# Fitting a minibinder to the B5 domain of phenylalanine--tRNA ligase

The surface this binder covers is mostly helical, with charged side chains interspersed among hydrophobic ones and glycines. It belongs to the B5 domain of the phenylalanine--tRNA ligase beta subunit from Thermotoga maritima. All structures here are models, and every binding outcome is a prediction calculated from them, not a measurement.

Target sequence: IEPKKVMLRKARIEKILGTKVEEPGDILRRLEFQVEDRGDSYEVLVPTFRPDVEREIDLIEEIGRIYGYEKVES

Starting binder: MTPAERLIADLRQMLREYPGDPDAQEYVQAILRRVRRERRAGRLSSAEARRELRYHRRQRQRLLAEYRAAQ

The two are predicted to dock like this:
């Protein structure tokens, strides 16, 4: 089983989540994703123990979940 | 209903609220896939489900407003 590579567009993070997220690459690194900043996008390697994370949107959802836990009340 | 059951029901209802918004559909489907997987694996506690409910209540309002504005 090999890690899945997913490209994550920086602009999509804010568009989907409706808010700017500071350091989204660092959030993913804390979840054990490998993240390389390519300027307009991140190149993300998904750990093999996260088969549920297959697409750009899955990464955005992870970012929003962690960011929301740390920043906002509901 | 348990908090986990309520969370899943709320996410399912959100999918019906934005039928012509592919970004909202994609986002809510990702959440639902994760929540269902975590519940099946025993990794979704009531405290976590309550936290998720609070967070997604705000997102639901935002997504609905964006959908209505696009109609």

The 71-residue binder meets the target with helices 2 and 3. Each variant is made from, and compared with, the incumbent, the best design so far. Mutations are always in the binder.

## Helix 2 and the area around target Tyr69

What does p.Tyr27Phe/p.Arg33Pro/p.Glu52Asp do? In helix 2, Tyr27 rests against target Ile16, Leu17, Ile57 and Glu61, and Arg33 forms a salt bridge with target Asp58 while sitting near the similarly charged target Arg55. In helix 3, Glu52 touches and hydrogen-bonds to target Tyr69.

Result: Predicted binding is greatly reduced, and the binder cannot be placed reliably. Proline is a natural suspect because it disrupts helices, but the mutations' effects cannot be separated.

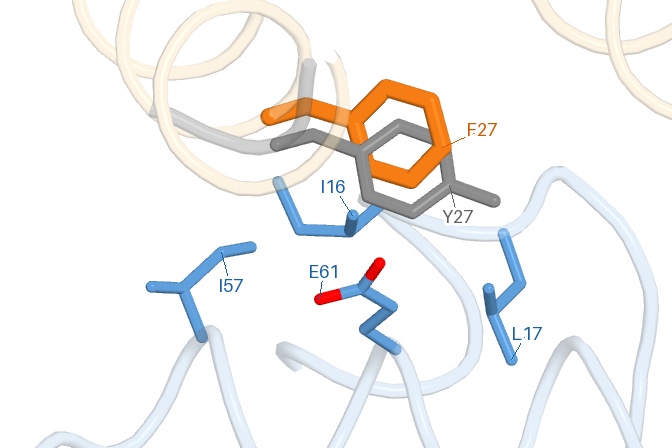
The p.Tyr27Phe site with target Ile16, Leu17, Ile57 and Glu61, showing the old side chain in gray, the new in orange and the target's residues in blue. Dashes in these pictures mark polar contacts in a single prediction; the text follows the consensus of the predictions, so the two can differ.

What about p.Glu52Asp alone, which shortens the side chain meeting target Tyr69 by one carbon?

Result: Predicted affinity decreases. Aspartate keeps the hydrogen bond but no longer lies snugly against the tyrosine, which may be the cost in this background.

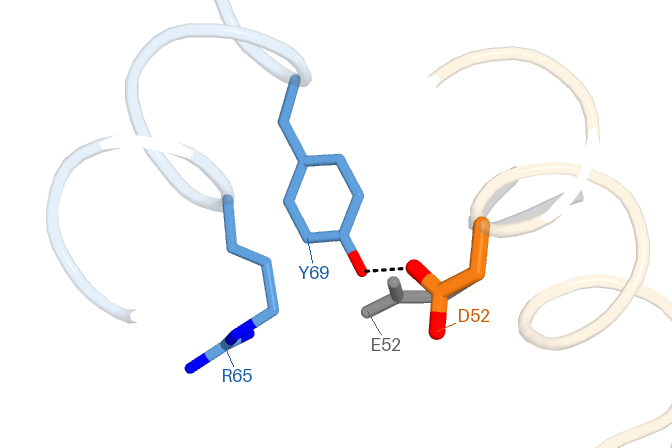
The p.Glu52Asp site beside target Arg65 and Tyr69.

How does p.Tyr18Phe/p.Glu52Asp/p.Arg58Met compare? Alongside the change facing target Tyr69, it alters loop residue Tyr18, which has no lasting target contact, and Arg58 in helix 3, which grazes target Val72.

Result: Predicted binding is essentially unchanged. Asp52 again keeps only its hydrogen bond, Met58 settles against target Val72, and binder Tyr27 loses touch with target Ile57. One or both added mutations seem to offset the aspartate.

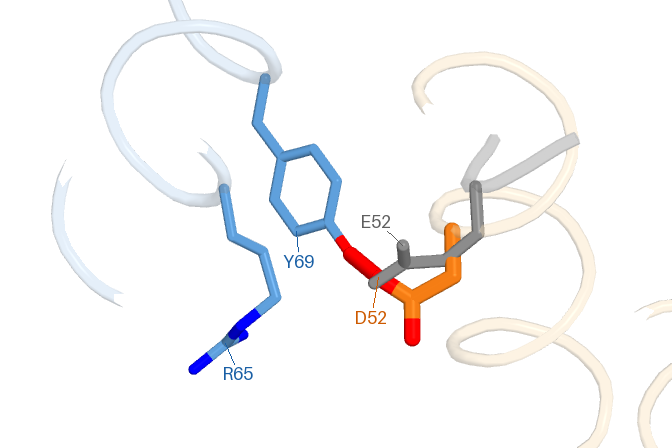
Target Arg65 and Tyr69 near p.Glu52Asp in this variant.

## Helix 1 and the area around target Val72

What follows from p.Arg12Glu/p.Arg58Met? The binder's Arg12 sits in helix 1 without steady target contact, while Arg58 only brushes target Val72.

Result: Predicted affinity stays about level. Glu12 makes no steady contact either, and this time Met58 scarcely reaches the valine.

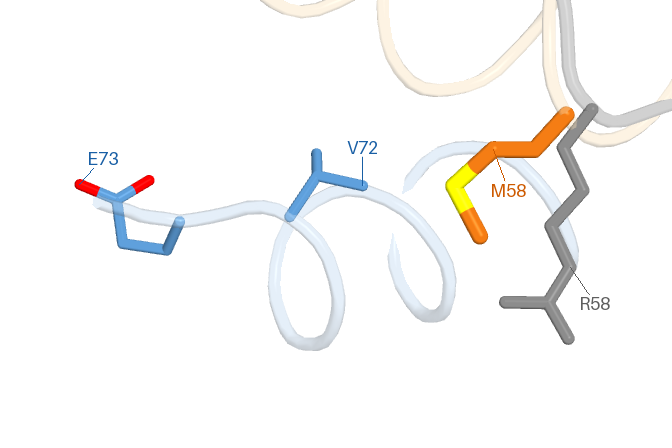
The p.Arg58Met site with target Val72 and Glu73.

And p.Arg12Glu by itself, a charge reversal away from the interface?

Result: It is predicted to impair binding. Glu12 still lies clear of the target, so contacts do not explain this. Comparison with the previous variant suggests that Met58 was compensating.

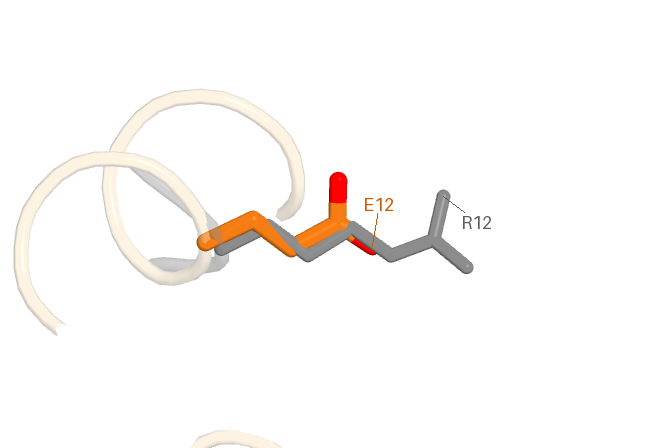
The p.Arg12Glu site, with no target residue near enough to draw.

## The target helix from Asp58 to Val72

Consider p.Arg34Ser/p.Tyr55His. Arg34 in helix 2 lies along target Glu61 and Arg65, forming salt bridges with Glu61 and Glu62. Tyr55 in helix 3 covers target Gly64, Gly68 and Val72 and hydrogen-bonds to the Gly64 backbone. How do smaller side chains fare?

Result: This variant is expected to be a much weaker binder, with no dependable placement. Serine cannot replace arginine's charge or reach, and histidine covers less surface than tyrosine. Either could contribute.

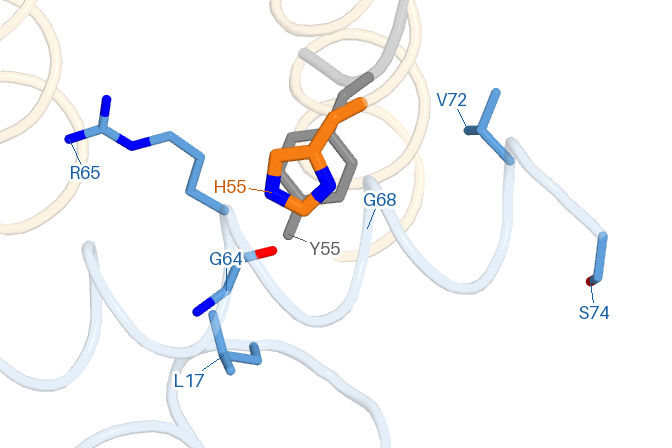
The p.Tyr55His site among target Leu17, Gly64, Arg65, Gly68 and Val72.

What happens with p.Arg33Lys/p.Tyr55Asn, which replaces the partner of target Asp58 and the ring over the target's glycines?

Result: Predicted binding is reduced. Lys33 has no steady contact, and Asn55 touches only target Gly68. Binder Gln59 picks up a hydrogen bond to the Gly64 backbone, but binder Arg62 loses its hold on target Ile16 and Leu17. Glycines leave a flat patch on a helix, which a broad ring probably fills better than a small amide, though the lost salt bridge may also matter.

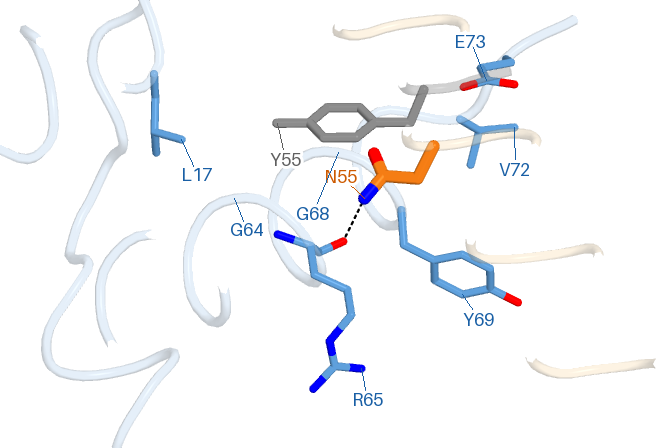
The p.Tyr55Asn site facing target Gly64, Arg65, Gly68, Tyr69 and Val72.

Next is p.Arg34Leu/p.Glu52Ala/p.Arg62Asn. Arg34 pairs with target Glu61 and Glu62, and Glu52 bonds to target Tyr69. Arg62, in helix 3, hydrogen-bonds to the backbone of target Ile16 and Leu17 and touches Leu17 and Gly18. What is the effect?

Result: Predicted affinity decreases sharply, and the model settles on no trustworthy arrangement. Polar interactions are probably lost at several sites together, so no single mutation can be blamed.

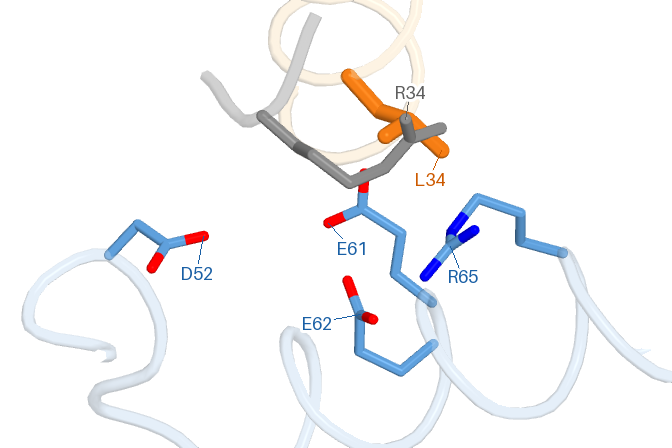
The p.Arg34Leu site with target Asp52, Glu61, Glu62 and Arg65.

## Positions away from the target

What does p.Arg12Glu/p.His56Ile do? Neither the binder's Arg12 in helix 1 nor His56 in helix 3 makes steady contact with the target.

Result: It is predicted to improve binding and becomes the incumbent. Neither new residue gains a contact. Since p.Arg12Glu alone was unfavorable, the gain points to Ile56, alone or together with Glu12. An effect on the binder's own packing is possible, but the interface offers no explanation.

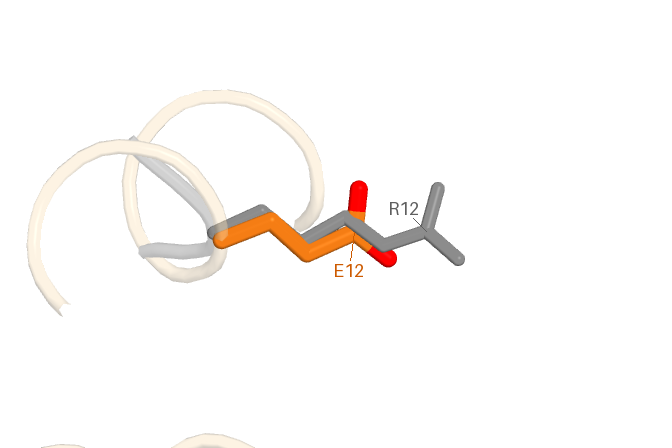
The p.Arg12Glu site in this variant, with no target residue within drawing range.

## Around target Ile16 and Leu17

How does p.Tyr27Asp/p.Arg34Gln/p.Arg62Glu fare? Tyr27 now contacts target Ile16, Leu17 and Glu61, Arg34 pairs with target Glu61 and Glu62, and Arg62 bonds to the backbone of target Ile16 and Leu17.

Result: Predicted binding is severely reduced, with no convincing bound structure. All the changes make the binder more negative where it faces acidic side chains, hydrophobic ones or backbone oxygens, a plausible reason for their joint effect.

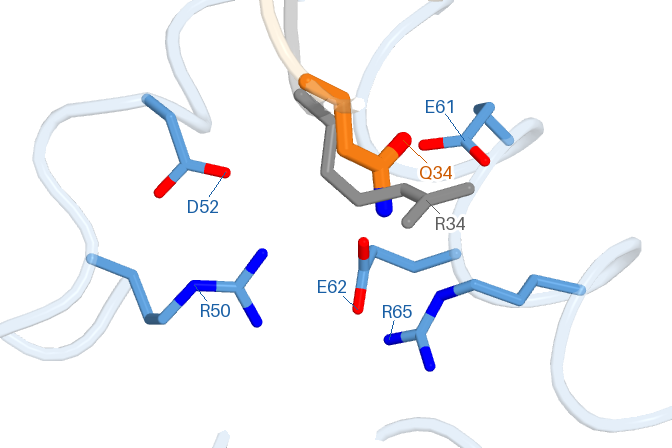
The p.Arg34Gln site, with the variant laid onto the earlier design's pose, near target Arg50, Asp52, Glu61, Glu62 and Arg65.

What about p.Arg62Met alone, which puts a long, uncharged side chain where arginine meets target Ile16, Leu17 and Gly18?

Result: The variant is expected to be a far weaker binder. Met62 touches only target Thr19, and the backbone hydrogen bonds are gone. Arginine likely caps the end of this target helix by donating hydrogen bonds to its exposed carbonyl oxygens, which methionine's side chain cannot do.

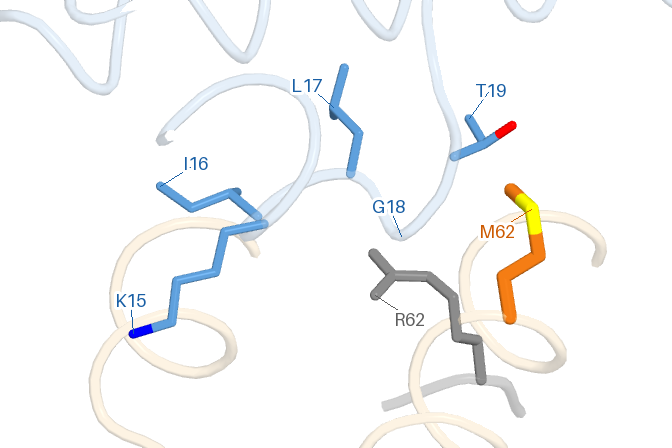
The p.Arg62Met site beside target Lys15, Ile16, Leu17, Gly18 and Thr19.

Asp23 in helix 2 forms salt bridges with the target's Arg12 and Lys15 and touches its Ile16. What does p.Asp23Tyr do there?

Result: Predicted affinity decreases steeply. Tyr23 leans against target Lys15 and Ile16, but the salt bridges disappear. Aromatic contact appears to be a poor exchange for a negative charge beside these basic residues.

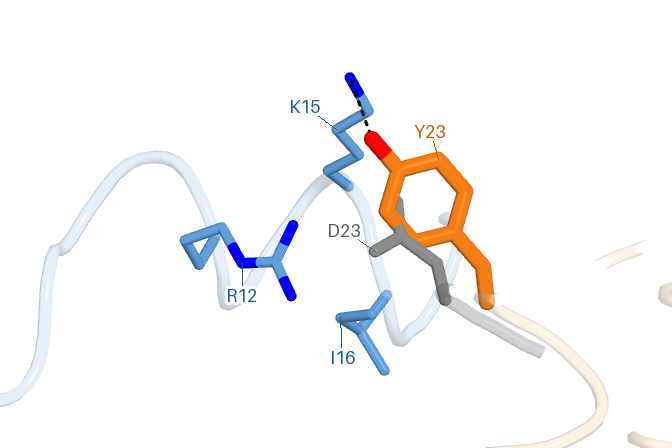
The p.Asp23Tyr site with target Arg12, Lys15 and Ile16.

## Helix 3 along target Gly64 to Val72

What comes of p.Arg51Met/p.Tyr55Thr? Arg51 rests against target Tyr69, while Tyr55 covers target Gly64 and Gly68 and bonds to the Gly64 backbone.

Result: The pair is predicted to impair binding greatly. Met51 still meets Tyr69, but Thr55 reaches only Gly68, and binder Arg62 loses its close fit against target Leu17. The loss of the ring is a likely contributor, although it is not tested alone.

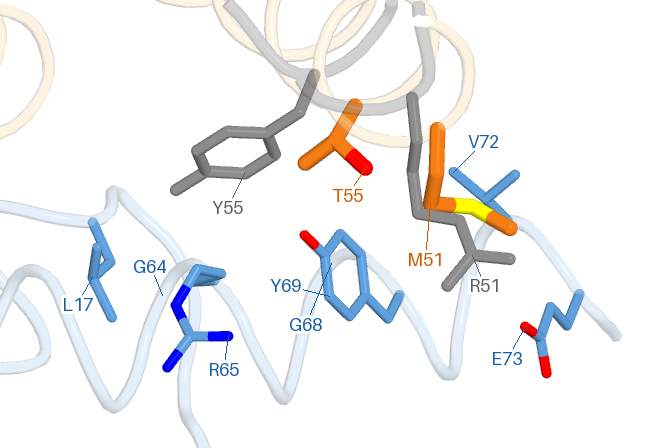
The p.Tyr55Thr and p.Arg51Met sites with target Gly64, Arg65, Gly68, Tyr69 and Val72.

In this incumbent, Glu52 only hydrogen-bonds to target Tyr69. How does p.Glu52Asp behave here?

Result: Predicted binding is improved, and Asp52 joins Glu12 and Ile56 in the incumbent. The aspartate both bonds to Tyr69 and lies against it, and binder Asp21 gains a salt bridge with target Lys15. The same mutation was unfavorable in the starting design, so the preferred length seems to depend on the rest of the binder.

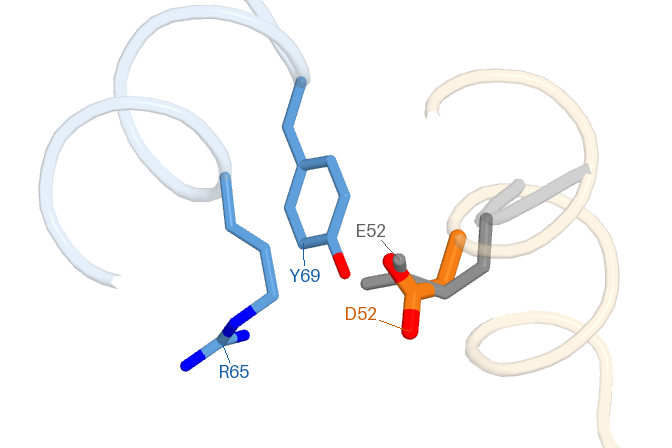
The p.Glu52Asp site in this background, with target Arg65 and Tyr69.

Now take p.Arg33Met/p.Arg37Lys/p.Tyr55Phe. In helix 2, Arg33 pairs with target Asp58 and Arg37 with the target's Asp52. Tyr55 covers target Gly64, Arg65 and Gly68 and bonds to the Gly64 backbone. What changes?

Result: This is expected to be a weaker binder. Met33 and Lys37 make no steady contacts, while Phe55 covers the same patch without the hydrogen bond. Binder Arg58 reaches target Val72, but binder Asp21 loses its salt bridge and binder Asp52 fits Tyr69 less closely. The missing polar interactions probably share responsibility.

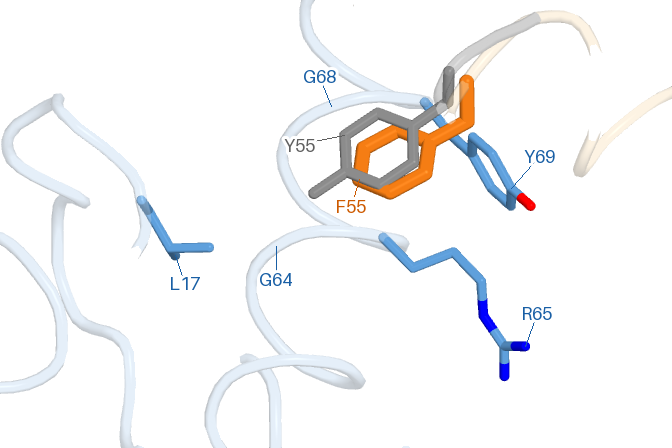
The p.Tyr55Phe site with target Leu17, Gly64, Arg65, Gly68 and Tyr69.

The binder's Asp52 touches and hydrogen-bonds to target Tyr69. What does p.Asp52His bring?

Result: Predicted affinity decreases. His52 keeps those interactions and adds a hydrogen bond involving backbone, and binder Ala30 meets target Glu61. However, binder Asp21 and Arg37 lose their salt bridges, and Tyr55 slips off target Arg65. Removing a negative charge near Arg65 may also count, so extra local contact need not mean a better interface.

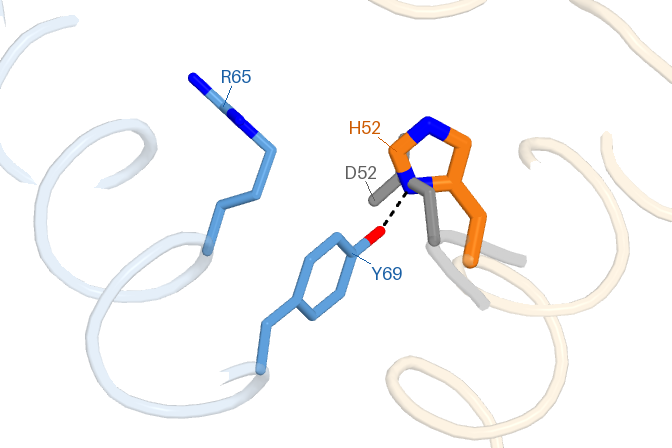
The p.Asp52His site next to target Arg65 and Tyr69.

How does p.Glu48Ala/p.Arg58Met/p.Gln59Glu compare? In this incumbent's helix 3, Glu48 and Arg58 have no steady target contact, and Gln59 just skims target Leu17.

Result: It is expected to be a stronger binder, and all three mutations are carried forward. Met58 nestles against target Gly68, Lys71 and Val72, while Ala48 stays clear and Glu59 remains marginal. Binder Ala30 gains contact with target Glu61 and Tyr55 with Tyr69, and Arg51 approaches the like charge of target Arg65. Binder Asp21 and Arg37 lose their salt bridges, and Tyr27 leaves target Ile57. Methionine's flexible, nonpolar chain plausibly suits this patch, consistent with its earlier compensating effect, but its share here is not isolated.

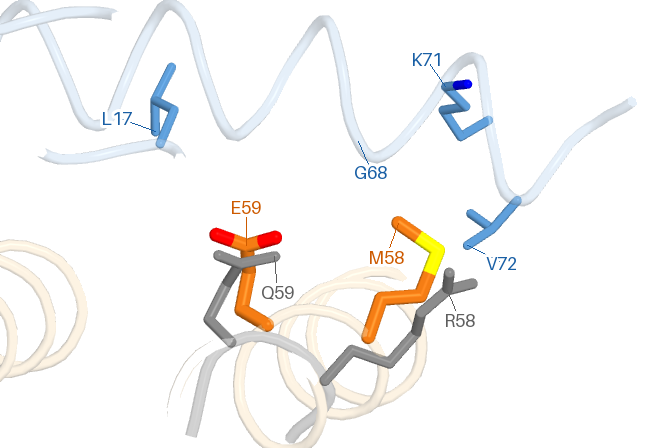
The p.Arg58Met and p.Gln59Glu sites with target Leu17, Gly68, Lys71 and Val72.

## What this target wants

The best design overall is p.Arg12Glu/p.Glu48Ala/p.Glu52Asp/p.His56Ile/p.Arg58Met/p.Gln59Glu. Its interface is modelled with confidence, and it is expected to be a much stronger binder than the start.

Final binder: MTPAERLIADLEQMLREYPGDPDAQEYVQAILRRVRRERRAGRLSSAAARRDLRYIRMERQRLLAEYRAAQ

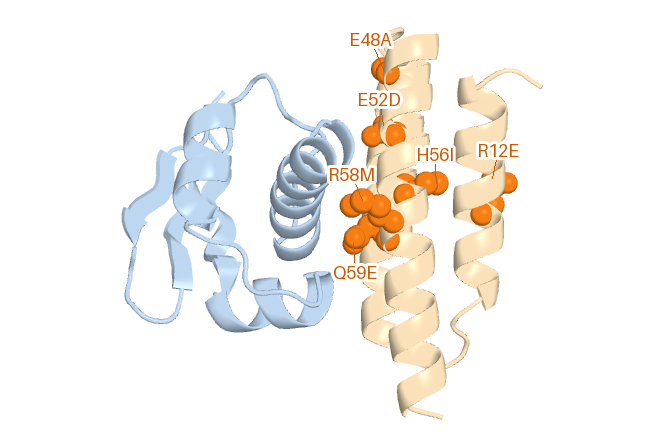
The final complex, with the target in pale blue, the binder in pale orange and side chains that differ from the start as orange spheres.

The predictions most clearly favor an acid at binder position 23, facing target Arg12 and Lys15, and arginine at 62, bonding to the backbone of target Ile16 and Leu17. Single mutations at either site are very costly.

They also favor keeping binder Tyr27 against target Ile16 and Leu17, Arg33 and Arg34 by target Asp58 and Glu61, and Tyr55 over target Gly64, although these positions were changed only in combinations. Binder Glu26, never mutated, also pairs with target Arg12.

Along helix 3, the models prefer an acid at 52 beside target Tyr69, with its length depending on context, and lean toward methionine at 58 near target Val72. Ile56 appears helpful without touching the target. The changes they disfavor are trading charge pairs or backbone hydrogen bonds for nonpolar contact, shrinking the ring at 55 and, probably, putting proline in helix 2.